The target is a DUF4116 domain-containing protein, and the sequence shown may be one domain of it.

Target sequence: MIIAAIQNEGWALEEASEELRNDKDIVLAAVKKRPSRLRYASEKLKNDKDAVLAAVKQDGYALEFASPQLQNDKDVVLAAVQQNGWALQYASSALKDNLDIVQAAVQQNGWALQYVSRELQKNEELIKLARLTRK

Starting binder sequence, a minibinder of 71 residues: MSYAYKKLKALQVRIEAAEESGELAETKEGFSQQVEGIIKRFPDDIESPKSKEQVKALAEKLRSIIANAEQ

Modelled complex:
Amino acid sequence: MIIAAIQNEGWALEEASEELRNDKDIVLAAVKKRPSRLRYASEKLKNDKDAVLAAVKQDGYALEFASPQLQNDKDVVLAAVQQNGWALQYASSALKDNLDIVQAAVQQNGWALQYVSRELQKNEELIKLARLTRK
Amino acid sequence: MSYAYKKLKALQVRIEAAEESGELAETKEGFSQQVEGIIKRFPDDIESPKSKEQVKALAEKLRSIIANAEQ
Repeated sequence: MIIAAIQNEGWALEEASEELRNDKDIVLAAVKKRPSRLRYASEKLKNDKDAVLAAVKQDGYALEFASPQLQNDKDVVLAAVQQNGWALQYASSALKDNLDIVQAAVQQNGWALQYVSRELQKNEELIKLARLTRK
Repeated sequence: MSYAYKKLKALQVRIEAAEESGELAETKEGFSQQVEGIIKRFPDDIESPKSKEQVKALAEKLRSIIANAEQ
């Protein structure tokens, strides 16, 4: 019953045992239903690239709950900011200084410019892009 | 305290600082997106039902501060 509730609704993961929170199929089902449920996954699964990609592609804000290693993973962060430029705030400092990542974030949402590195905030092409994509 | 409420409280500090510095009118659209994003993305995910009213009240307060910002 608890397993079925996690698989169908994804709302009970916070009450699940450590074993269930570390079960990749269970966590993937919960995240597919509600990406923010990645918050309750084990630290191992927060570092699982497949699980984190599934979450951030649906809701880039799920990057907040990924491991520090995956917050520094270019593929994961790119997927997150393409879904939601605000997710840039949860990227590593190194990726906030990465022009490819920053361009994707600002293209999605010009307000993301506030989270780029101090040096890139002065970049004229990024400022111009942010002006065009702010809503 | 719900996760959404915690996020809105942190945002409140930033909004009020921008209001006091006179920068809120320039930045209010970004703050509005952040308020609405918190509400939209967390109503059903990690929020206790009992905290929904607290979240609603704080969101309305922040919307009011943002709406009153002078251009």

Every structure and every effect on binding described here is a computational prediction; none is a laboratory measurement.

The first variant combines Tyr3→Trp, Arg41→Asp and Asp44→Gln in the starting binder, which serves as the first parent sequence. Relative to that parent, binding is predicted to deteriorate greatly, so the parent is kept. In the parent, the binder's Tyr3, on helix 1, rests against the target's Arg39, Glu64 and Phe65 and hydrogen-bonds to Glu64. On helix 2, the binder's Arg41 forms a salt bridge with the target's Asp59 and lies against its Tyr61, while Asp44 makes only slight contact with the target's Arg34 and Arg37. The variant yields no dependable modelled complex, so its new contacts cannot be read. One likely contributor is Arg41→Asp, which sets a negative charge where a positive one had met the target's Asp59, but the three substitutions are not separated.

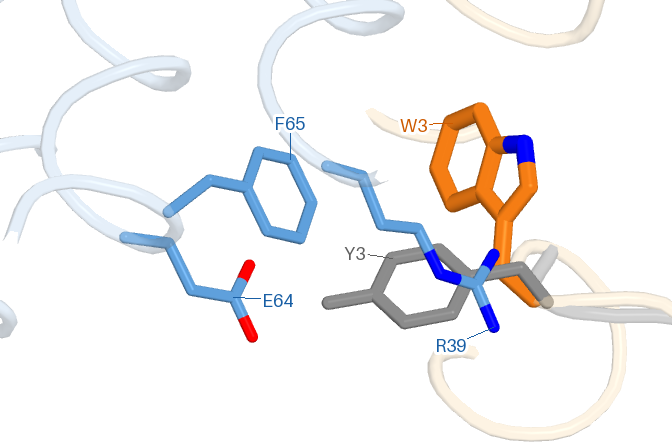
Tyr3→Trp laid onto the parent's pose, with the old side chain in gray, the new one in orange and the target's Arg39, Glu64 and Phe65 in blue. Dashes in these pictures mark polar contacts in a single prediction; the text counts only contacts that most of the models share.

The next variant carries a single substitution, Thr27→Gln, on helix 2 of the binder. Affinity for the target, with the parent sequence as reference, is predicted to decrease greatly, and the parent stays in place. Thr27 has only a glancing contact with the target's Trp111, and the variant gives no trustworthy complex from which to read what Gln27 does. So slight a contact does not explain so large a loss.

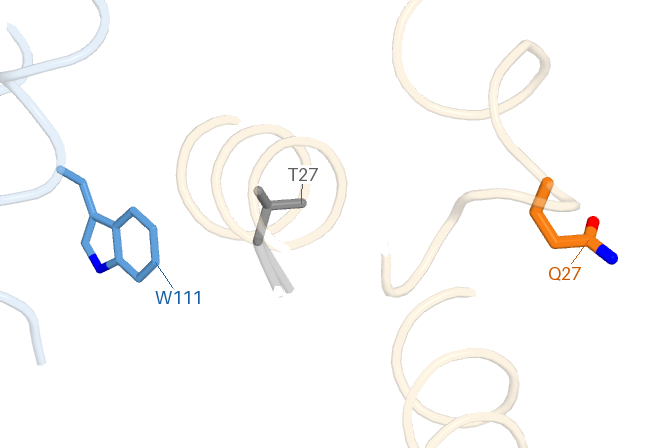
Thr27→Gln laid onto the parent's pose, beside the target's Trp111.

Lys7→Leu, Glu29→Arg and Gln34→Gly are then introduced together. Affinity after these substitutions is predicted to stand far below that of the parent sequence, which is retained. In the parent, the binder's Lys7 pairs with the target's Glu64 through a salt bridge and hydrogen-bonds to its Tyr90. Glu29 lies against the target's Trp111, and Gln34 covers Trp86 while hydrogen-bonding to Tyr115. The model does not settle on a reliable arrangement for the variant. Leucine cannot replace the charge of Lys7, and glycine has no side chain to replace that of Gln34; either loss may contribute, but the variant cannot apportion the effect.

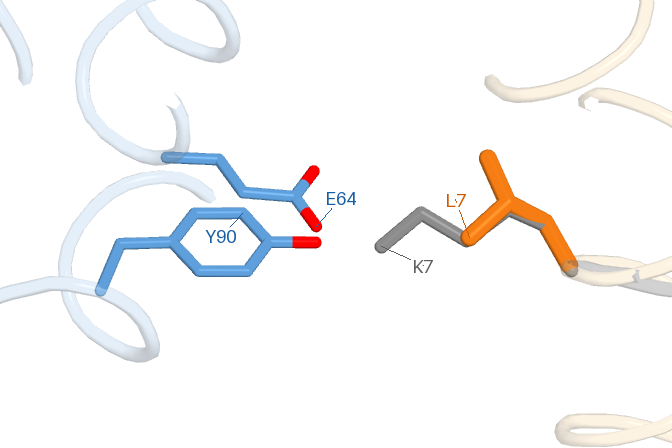
Lys7→Leu laid onto the parent's pose, near the target's Glu64 and Tyr90.

Glu29→Ser follows as a single substitution on helix 2. Relative to the parent sequence, binding is predicted to improve, and the variant becomes the new parent. Glu29 had rested against the target's Trp111. Ser29 instead hydrogen-bonds to Trp111, and its side chain also hydrogen-bonds to the backbone of the target's Lys135. Elsewhere, the binder's Phe42 gains contact with the target's Arg39, and its Asp44 gains a salt bridge with Arg34. A small, uncharged polar side chain probably suits this spot better than a larger acidic one.

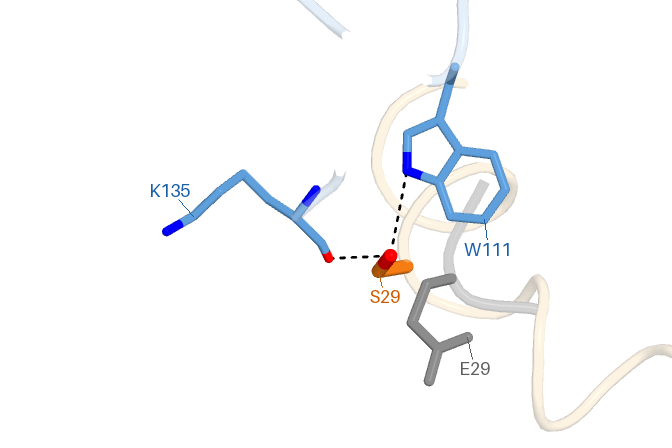
Glu29→Ser beside the target's Trp111 and Lys135.

Helix 1 of the binder is the site of the next substitution, Arg14→Val. Affinity of the binder for the target, with the parent sequence as reference, is predicted to decrease greatly; the parent is unchanged. Arg14 hydrogen-bonds to the target's Gln114. No credible placement emerges for the valine variant, but valine's side chain is nonpolar and cannot form that hydrogen bond, which is a plausible reason for the loss.

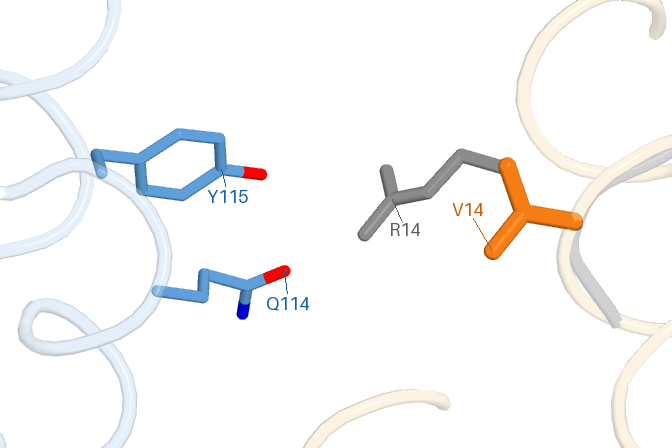
Arg14→Val laid onto the parent's pose, near the target's Gln114 and Tyr115.

Thr27→Gln now returns, this time in the Ser29 parent and accompanied by Lys40→Arg and Glu47→Leu. Affinity after the three substitutions is predicted to stand above that of the parent sequence, and all three are carried forward. Gln27 lies against the target's Trp111, as Thr27 did. Lys40 had no steady contact with the target, whereas Arg40 grazes Tyr61. In the loop after helix 2, Glu47 had lightly touched the target's Arg34, and Leu47 makes no lasting contact. These small changes do not explain the gain, and no single substitution can be credited. They do show that Gln27, unfavorable alone in the starting binder, is acceptable in this company.

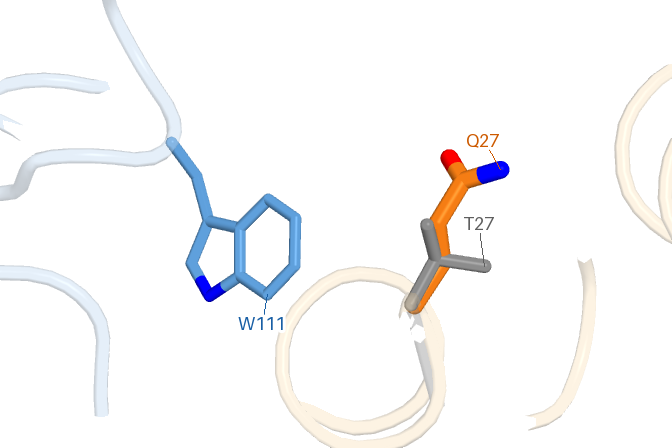
Thr27→Gln beside the target's Trp111.

The next variant replaces an acidic residue of helix 1, Glu20→Ala. Relative to the parent sequence, binding is predicted to persist essentially unchanged, and the parent is kept. Neither Glu20 nor Ala20 has a steady contact with the target, which fits the neutral result.

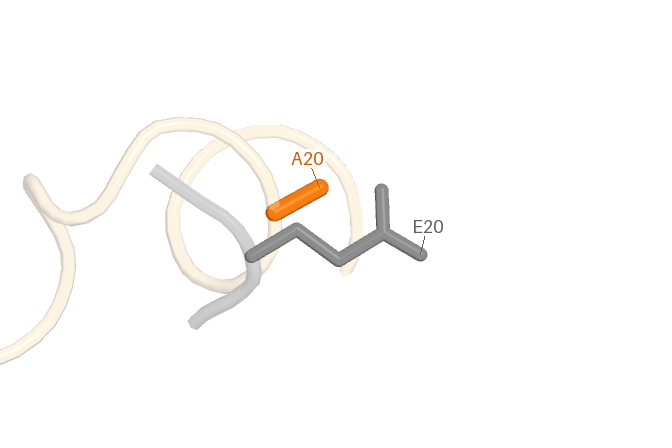
Glu20→Ala, with no target residue close enough to be drawn.

Tyr3→Phe, Arg14→Lys and Arg41→Leu come next as a group. Affinity for the target, with the parent sequence as reference, is predicted to decrease greatly, so none of them is adopted. Tyr3 hydrogen-bonds to the target's Glu64 and lies against Phe65, and Arg14 hydrogen-bonds to Gln114. Arg41 does more: its backbone hydrogen-bonds to the target's Ser36, and its side chain lies against Tyr61 and forms a salt bridge with Glu64. The variant's own pose is too uncertain to interpret. Leucine's lack of charge would remove the salt bridge, a probable cost, though the other two substitutions may matter as well.

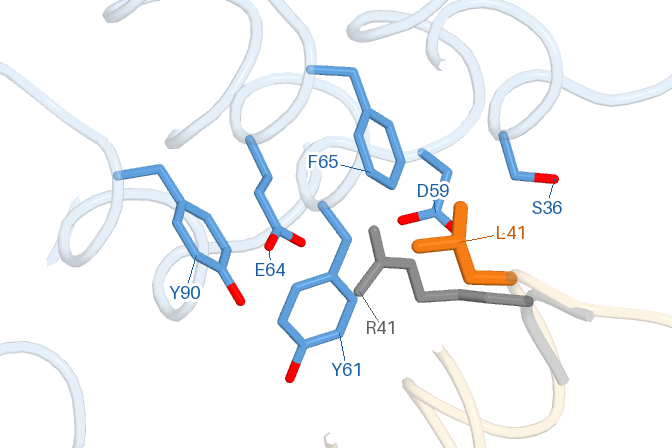
Arg41→Leu laid onto the parent's pose, near the target's Ser36, Asp59, Tyr61, Glu64, Phe65 and Tyr90.

Ser64→Thr alters helix 3 of the binder. Affinity after this substitution is predicted to stand level with that of the parent sequence, which remains the reference. Neither side chain makes a lasting contact with the target, so a neutral result is unsurprising.

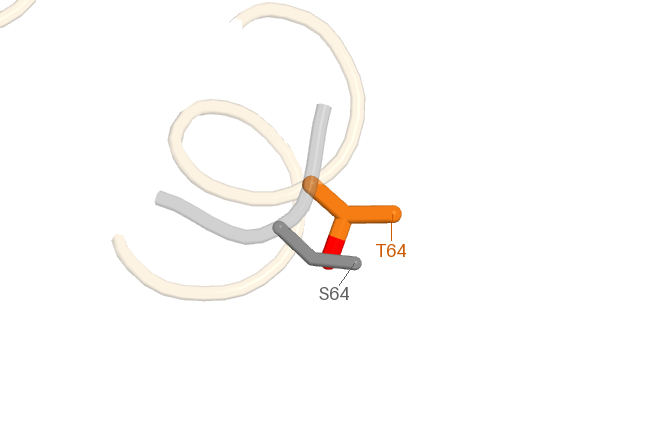
Ser64→Thr, with no target residue close enough to be drawn.

Position 41 is now tested by itself with Arg41→Trp. Relative to the parent sequence, binding is predicted to deteriorate, and arginine stays. Trp41 gains a broad set of neighbors on the target: Pro35, Ser36, Asp59, Tyr61, Ala62 and Phe65. The binder's Asp45 also gains a salt bridge with the target's Arg37. What disappears is Arg41's salt bridge with Glu64 and its backbone hydrogen bond to Ser36. The likely lesson is that more contact surface does not make up for a lost positive charge beside an acidic residue.

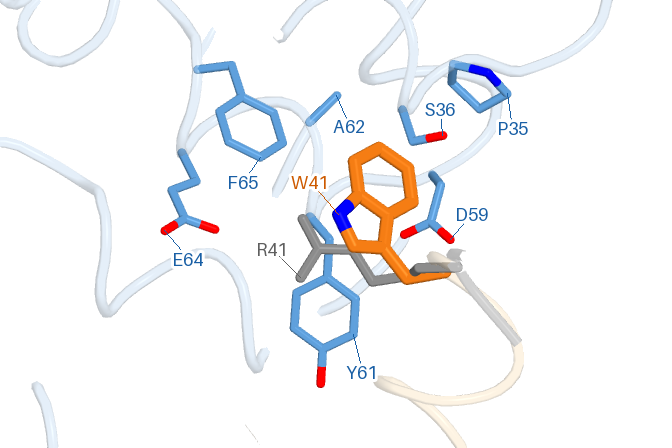
Arg41→Trp among the target's Pro35, Ser36, Asp59, Tyr61, Ala62, Glu64 and Phe65.

One position earlier on helix 2, the next variant carries Arg40→Met. Affinity of the binder for the target, with the parent sequence as reference, is predicted to decrease, and Arg40 is kept. Arg40 touches the target's Tyr61 only lightly, and Met40 has no steady contact at all. Losing the positive charge may matter here, but so faint a contact leaves the reason uncertain.

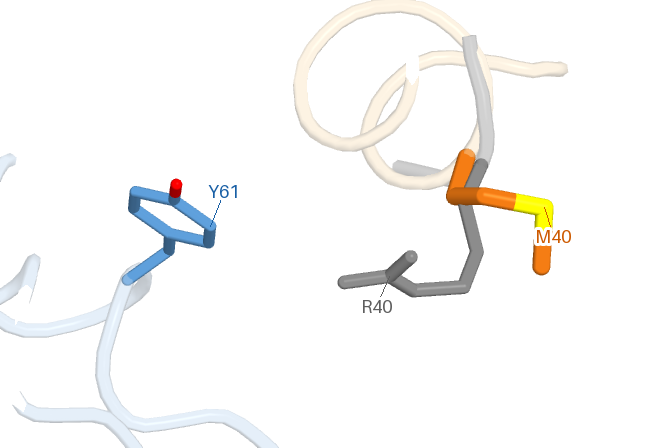
Arg40→Met near the target's Tyr61.

Pro43→Phe places an aromatic side chain on helix 2. Affinity after this substitution is predicted to stand far above that of the parent sequence, and Phe43 is carried forward. Pro43 had rested against the target's Arg34, yet Phe43 makes no steady contact with the target. Nearby, the binder's Asp45 exchanges a salt bridge with the target's Arg39 for one with Arg34. That exchange does not explain so large a gain, and its cause remains open.

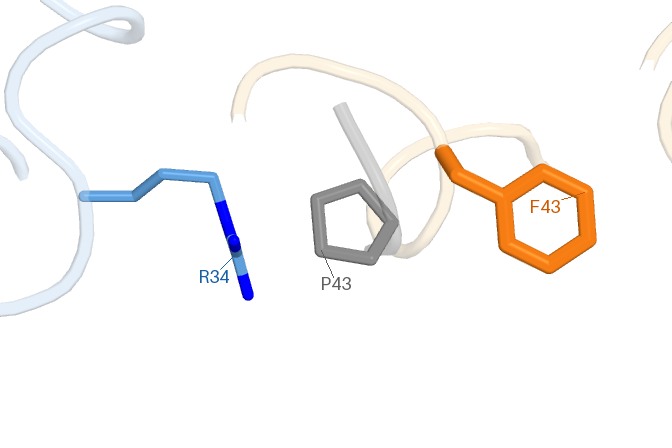
Pro43→Phe near the target's Arg34.

Glu20→Ala is tried again, now in the Phe43 parent. Relative to the parent sequence, binding is once more predicted to persist essentially unchanged, and the parent stands. Position 20 still has no steady contact with the target before or after the substitution, consistent with its tolerance in both backgrounds.

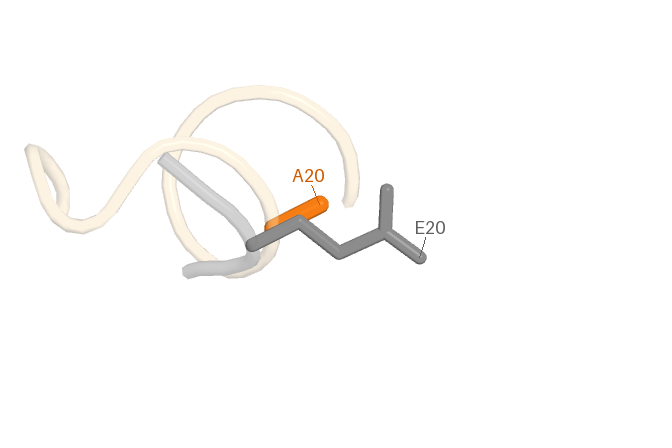
Glu20→Ala in the Phe43 parent, with no target residue close enough to be drawn.

In the loop after helix 2, the next substitution is Leu47→Phe. Affinity for the target, with the parent sequence as reference, is predicted to decrease greatly, and Leu47 is retained. In the current parent, Leu47 rests against the target's Trp11. Phe47 instead settles among Arg21, Ile26, Val27, Ala30 and Arg37 of the target, and the modelled binder shifts. With that shift, the binder's Gln27 loses its contact with Trp111, and the side chain of Arg41 loses its hydrogen bond to the backbone of Tyr61. The larger aromatic ring probably gains its new contacts at the expense of established ones.

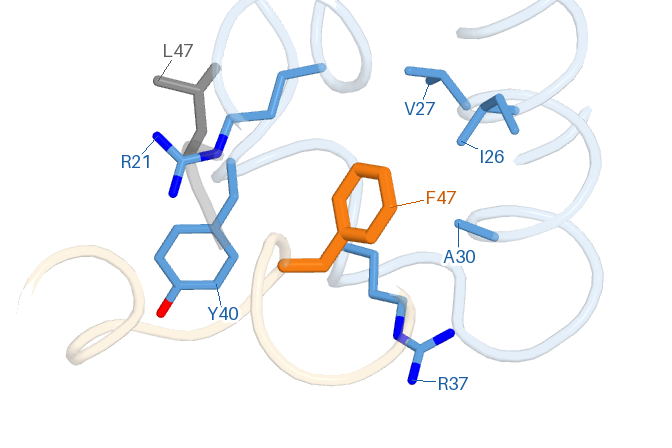
Leu47→Phe, with the old binder laid onto the new pose, near the target's Arg21, Ile26, Val27, Ala30, Arg37 and Tyr40.

Three helix 2 substitutions, Glu26→Pro, Arg40→Gly and Arg41→Lys, are combined next. Affinity after them is predicted to stand far below that of the parent sequence, so all three are set aside. Glu26 merely brushes the target's Trp111. In this parent, Arg40 forms a salt bridge with the target's Asp59, and its backbone hydrogen-bonds to Arg34. Arg41 combines a salt bridge with Glu64, contact with Tyr61, a side-chain hydrogen bond to the backbone of Tyr61 and a backbone hydrogen bond to Ser36. The variant's complex cannot be modelled with confidence. Glycine cannot supply Arg40's charge, a plausible cost, but the shares of the three substitutions remain unknown.

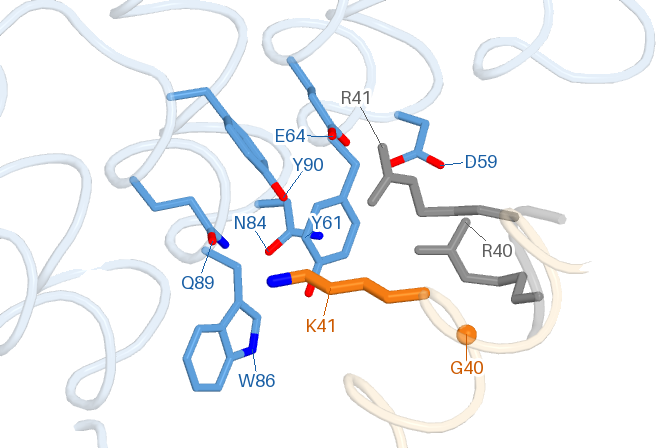
Arg41→Lys and Arg40→Gly laid onto the parent's pose, near the target's Asp59, Tyr61, Glu64, Asn84, Trp86, Gln89 and Tyr90.

A gentler group follows: Glu19→Asp, Glu26→Asp and Ser32→Asn. Relative to the parent sequence, binding is predicted to persist essentially unchanged, and the parent is kept. Positions 19 and 32 have no steady contact with the target in either form. Asp26 retains the faint contact that Glu26 had with Trp111. The first two substitutions preserve charge and the third preserves polarity, which may be why the group is tolerated.

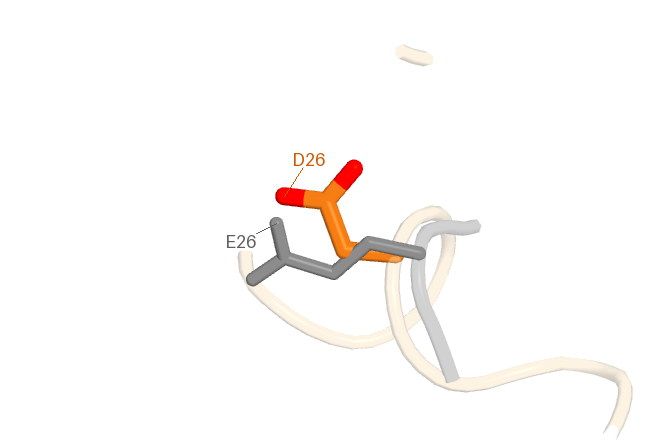
Glu26→Asp, with no target residue close enough to be drawn.

Phe42→Tyr adds a single hydroxyl group to a side chain on helix 2. Affinity of the binder for the target, with the parent sequence as reference, is predicted to decrease greatly, and phenylalanine stays. Tyr42 still lies against the target's Ser36 and Phe65, as Phe42 did. The losses appear around it: the binder's Tyr3 no longer rests against Glu64, Arg40 loses its salt bridge with Asp59, and the backbone of Arg41 loses its hydrogen bond to Ser36. The added polar group may be poorly accommodated at this contact.

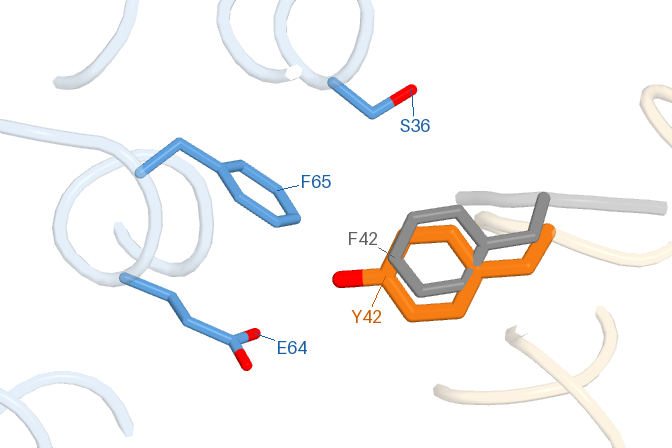
Phe42→Tyr near the target's Ser36, Glu64 and Phe65.

Tyr3→Lys tests position 3 without companions. Affinity after this substitution is predicted to stand far below that of the parent sequence, and Tyr3 is retained. Tyr3 rests against the target's Arg39, Glu64 and Phe65 and hydrogen-bonds to Glu64. The lysine variant has no dependable pose. Lysine could in principle attract Glu64, but it lacks an aromatic ring to set against Phe65, a likely part of the loss.

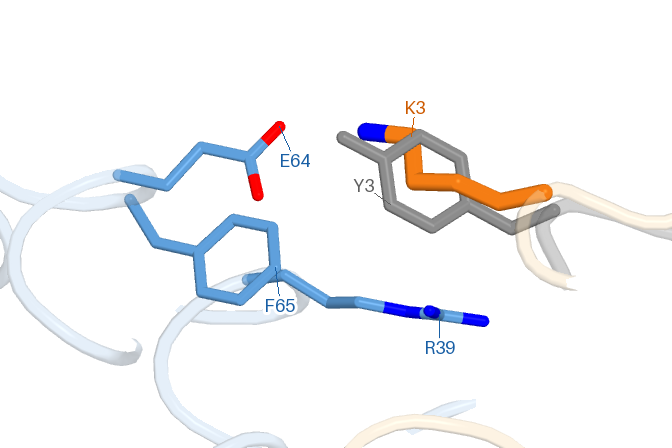
Tyr3→Lys near the target's Arg39, Glu64 and Phe65.

Tyr3→Gln, Gln33→Tyr and Phe42→Leu are introduced together. Relative to the parent sequence, binding is predicted to deteriorate greatly, and the parent is again kept. Besides the contacts of Tyr3 and Phe42 already described, this variant alters Gln33, which lies against the target's Trp86 and hydrogen-bonds to both Trp86 and Asn109. No reliable complex is obtained. Two of the substitutions remove aromatic rings that face the target, which probably hurts, but the contribution of Gln33→Tyr cannot be separated.

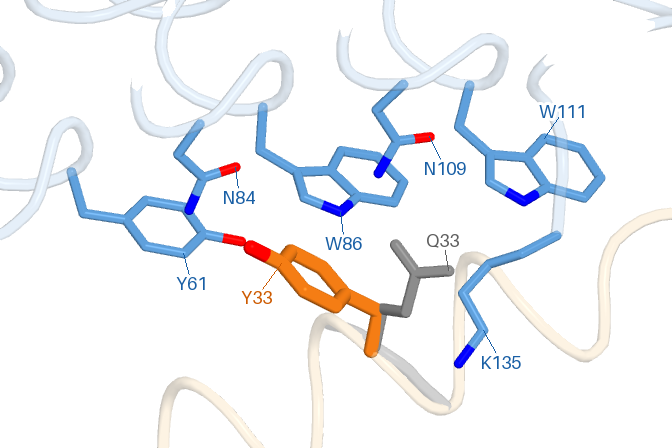
Gln33→Tyr laid onto the parent's pose, near the target's Tyr61, Asn84, Trp86, Asn109, Trp111 and Lys135.

The best design overall is therefore the parent established by Pro43→Phe. It differs from the starting binder by Thr27→Gln, Glu29→Ser, Lys40→Arg, Pro43→Phe and Glu47→Leu, and its predicted affinity is far above that of the start.

Best binder sequence: MSYAYKKLKALQVRIEAAEESGELAEQKSGFSQQVEGIIRRFFDDILSPKSKEQVKALAEKLRSIIANAEQ

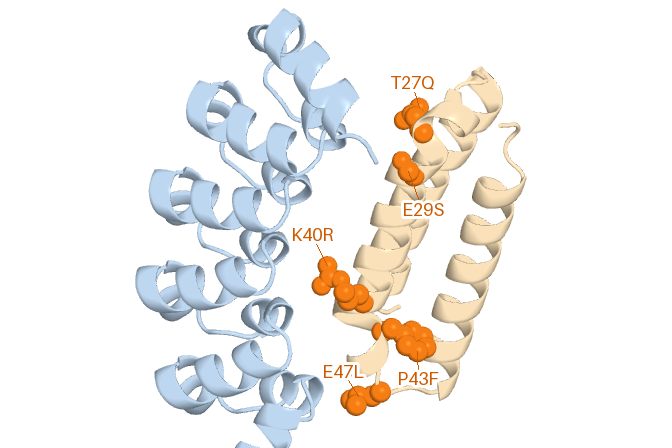
The whole final complex, with the target in pale blue, the binder in pale orange and the side chains that differ from the starting binder shown as orange spheres.

For this target, the predictions favor a binder that matches charge with charge and sets aromatic or polar side chains against the target's exposed rings. On helix 1, Tyr3 belongs against Arg39, Glu64 and Phe65: lysine fails there alone, while tryptophan, phenylalanine and glutamine fail only in groups, so their own effects are unproven. Arg14, facing Gln114, should not become valine; lysine there is untested by itself. Lys7 meets Glu64 with the expected charge, but its importance is inferred from a group.

On helix 2, position 29 favors small, polar serine over glutamate beside Trp111. Gln27 is acceptable in the improved background, though not alone in the starting one. Gln33 and Gln34 offer polar side chains to Trp86, but neither is tested singly. Position 41 favors arginine, near Glu64 and Tyr61, over tryptophan, and position 40 favors arginine over methionine. Position 42 calls for phenylalanine without an added hydroxyl. Asp44 and Asp45 place negative charge near Arg34 and Arg37, a sensible match that no single substitution tests. Phe43 is strongly favored over proline for reasons the contacts do not reveal, and Leu47 suits the neighborhood of Trp11 better than phenylalanine.

Positions without steady contact, such as 20 and 64, tolerate modest changes with little predicted benefit. The main things to avoid are removing charge at the arginines of helix 2, adding bulk that shifts the binder, and judging a substitution by its number of new contacts alone.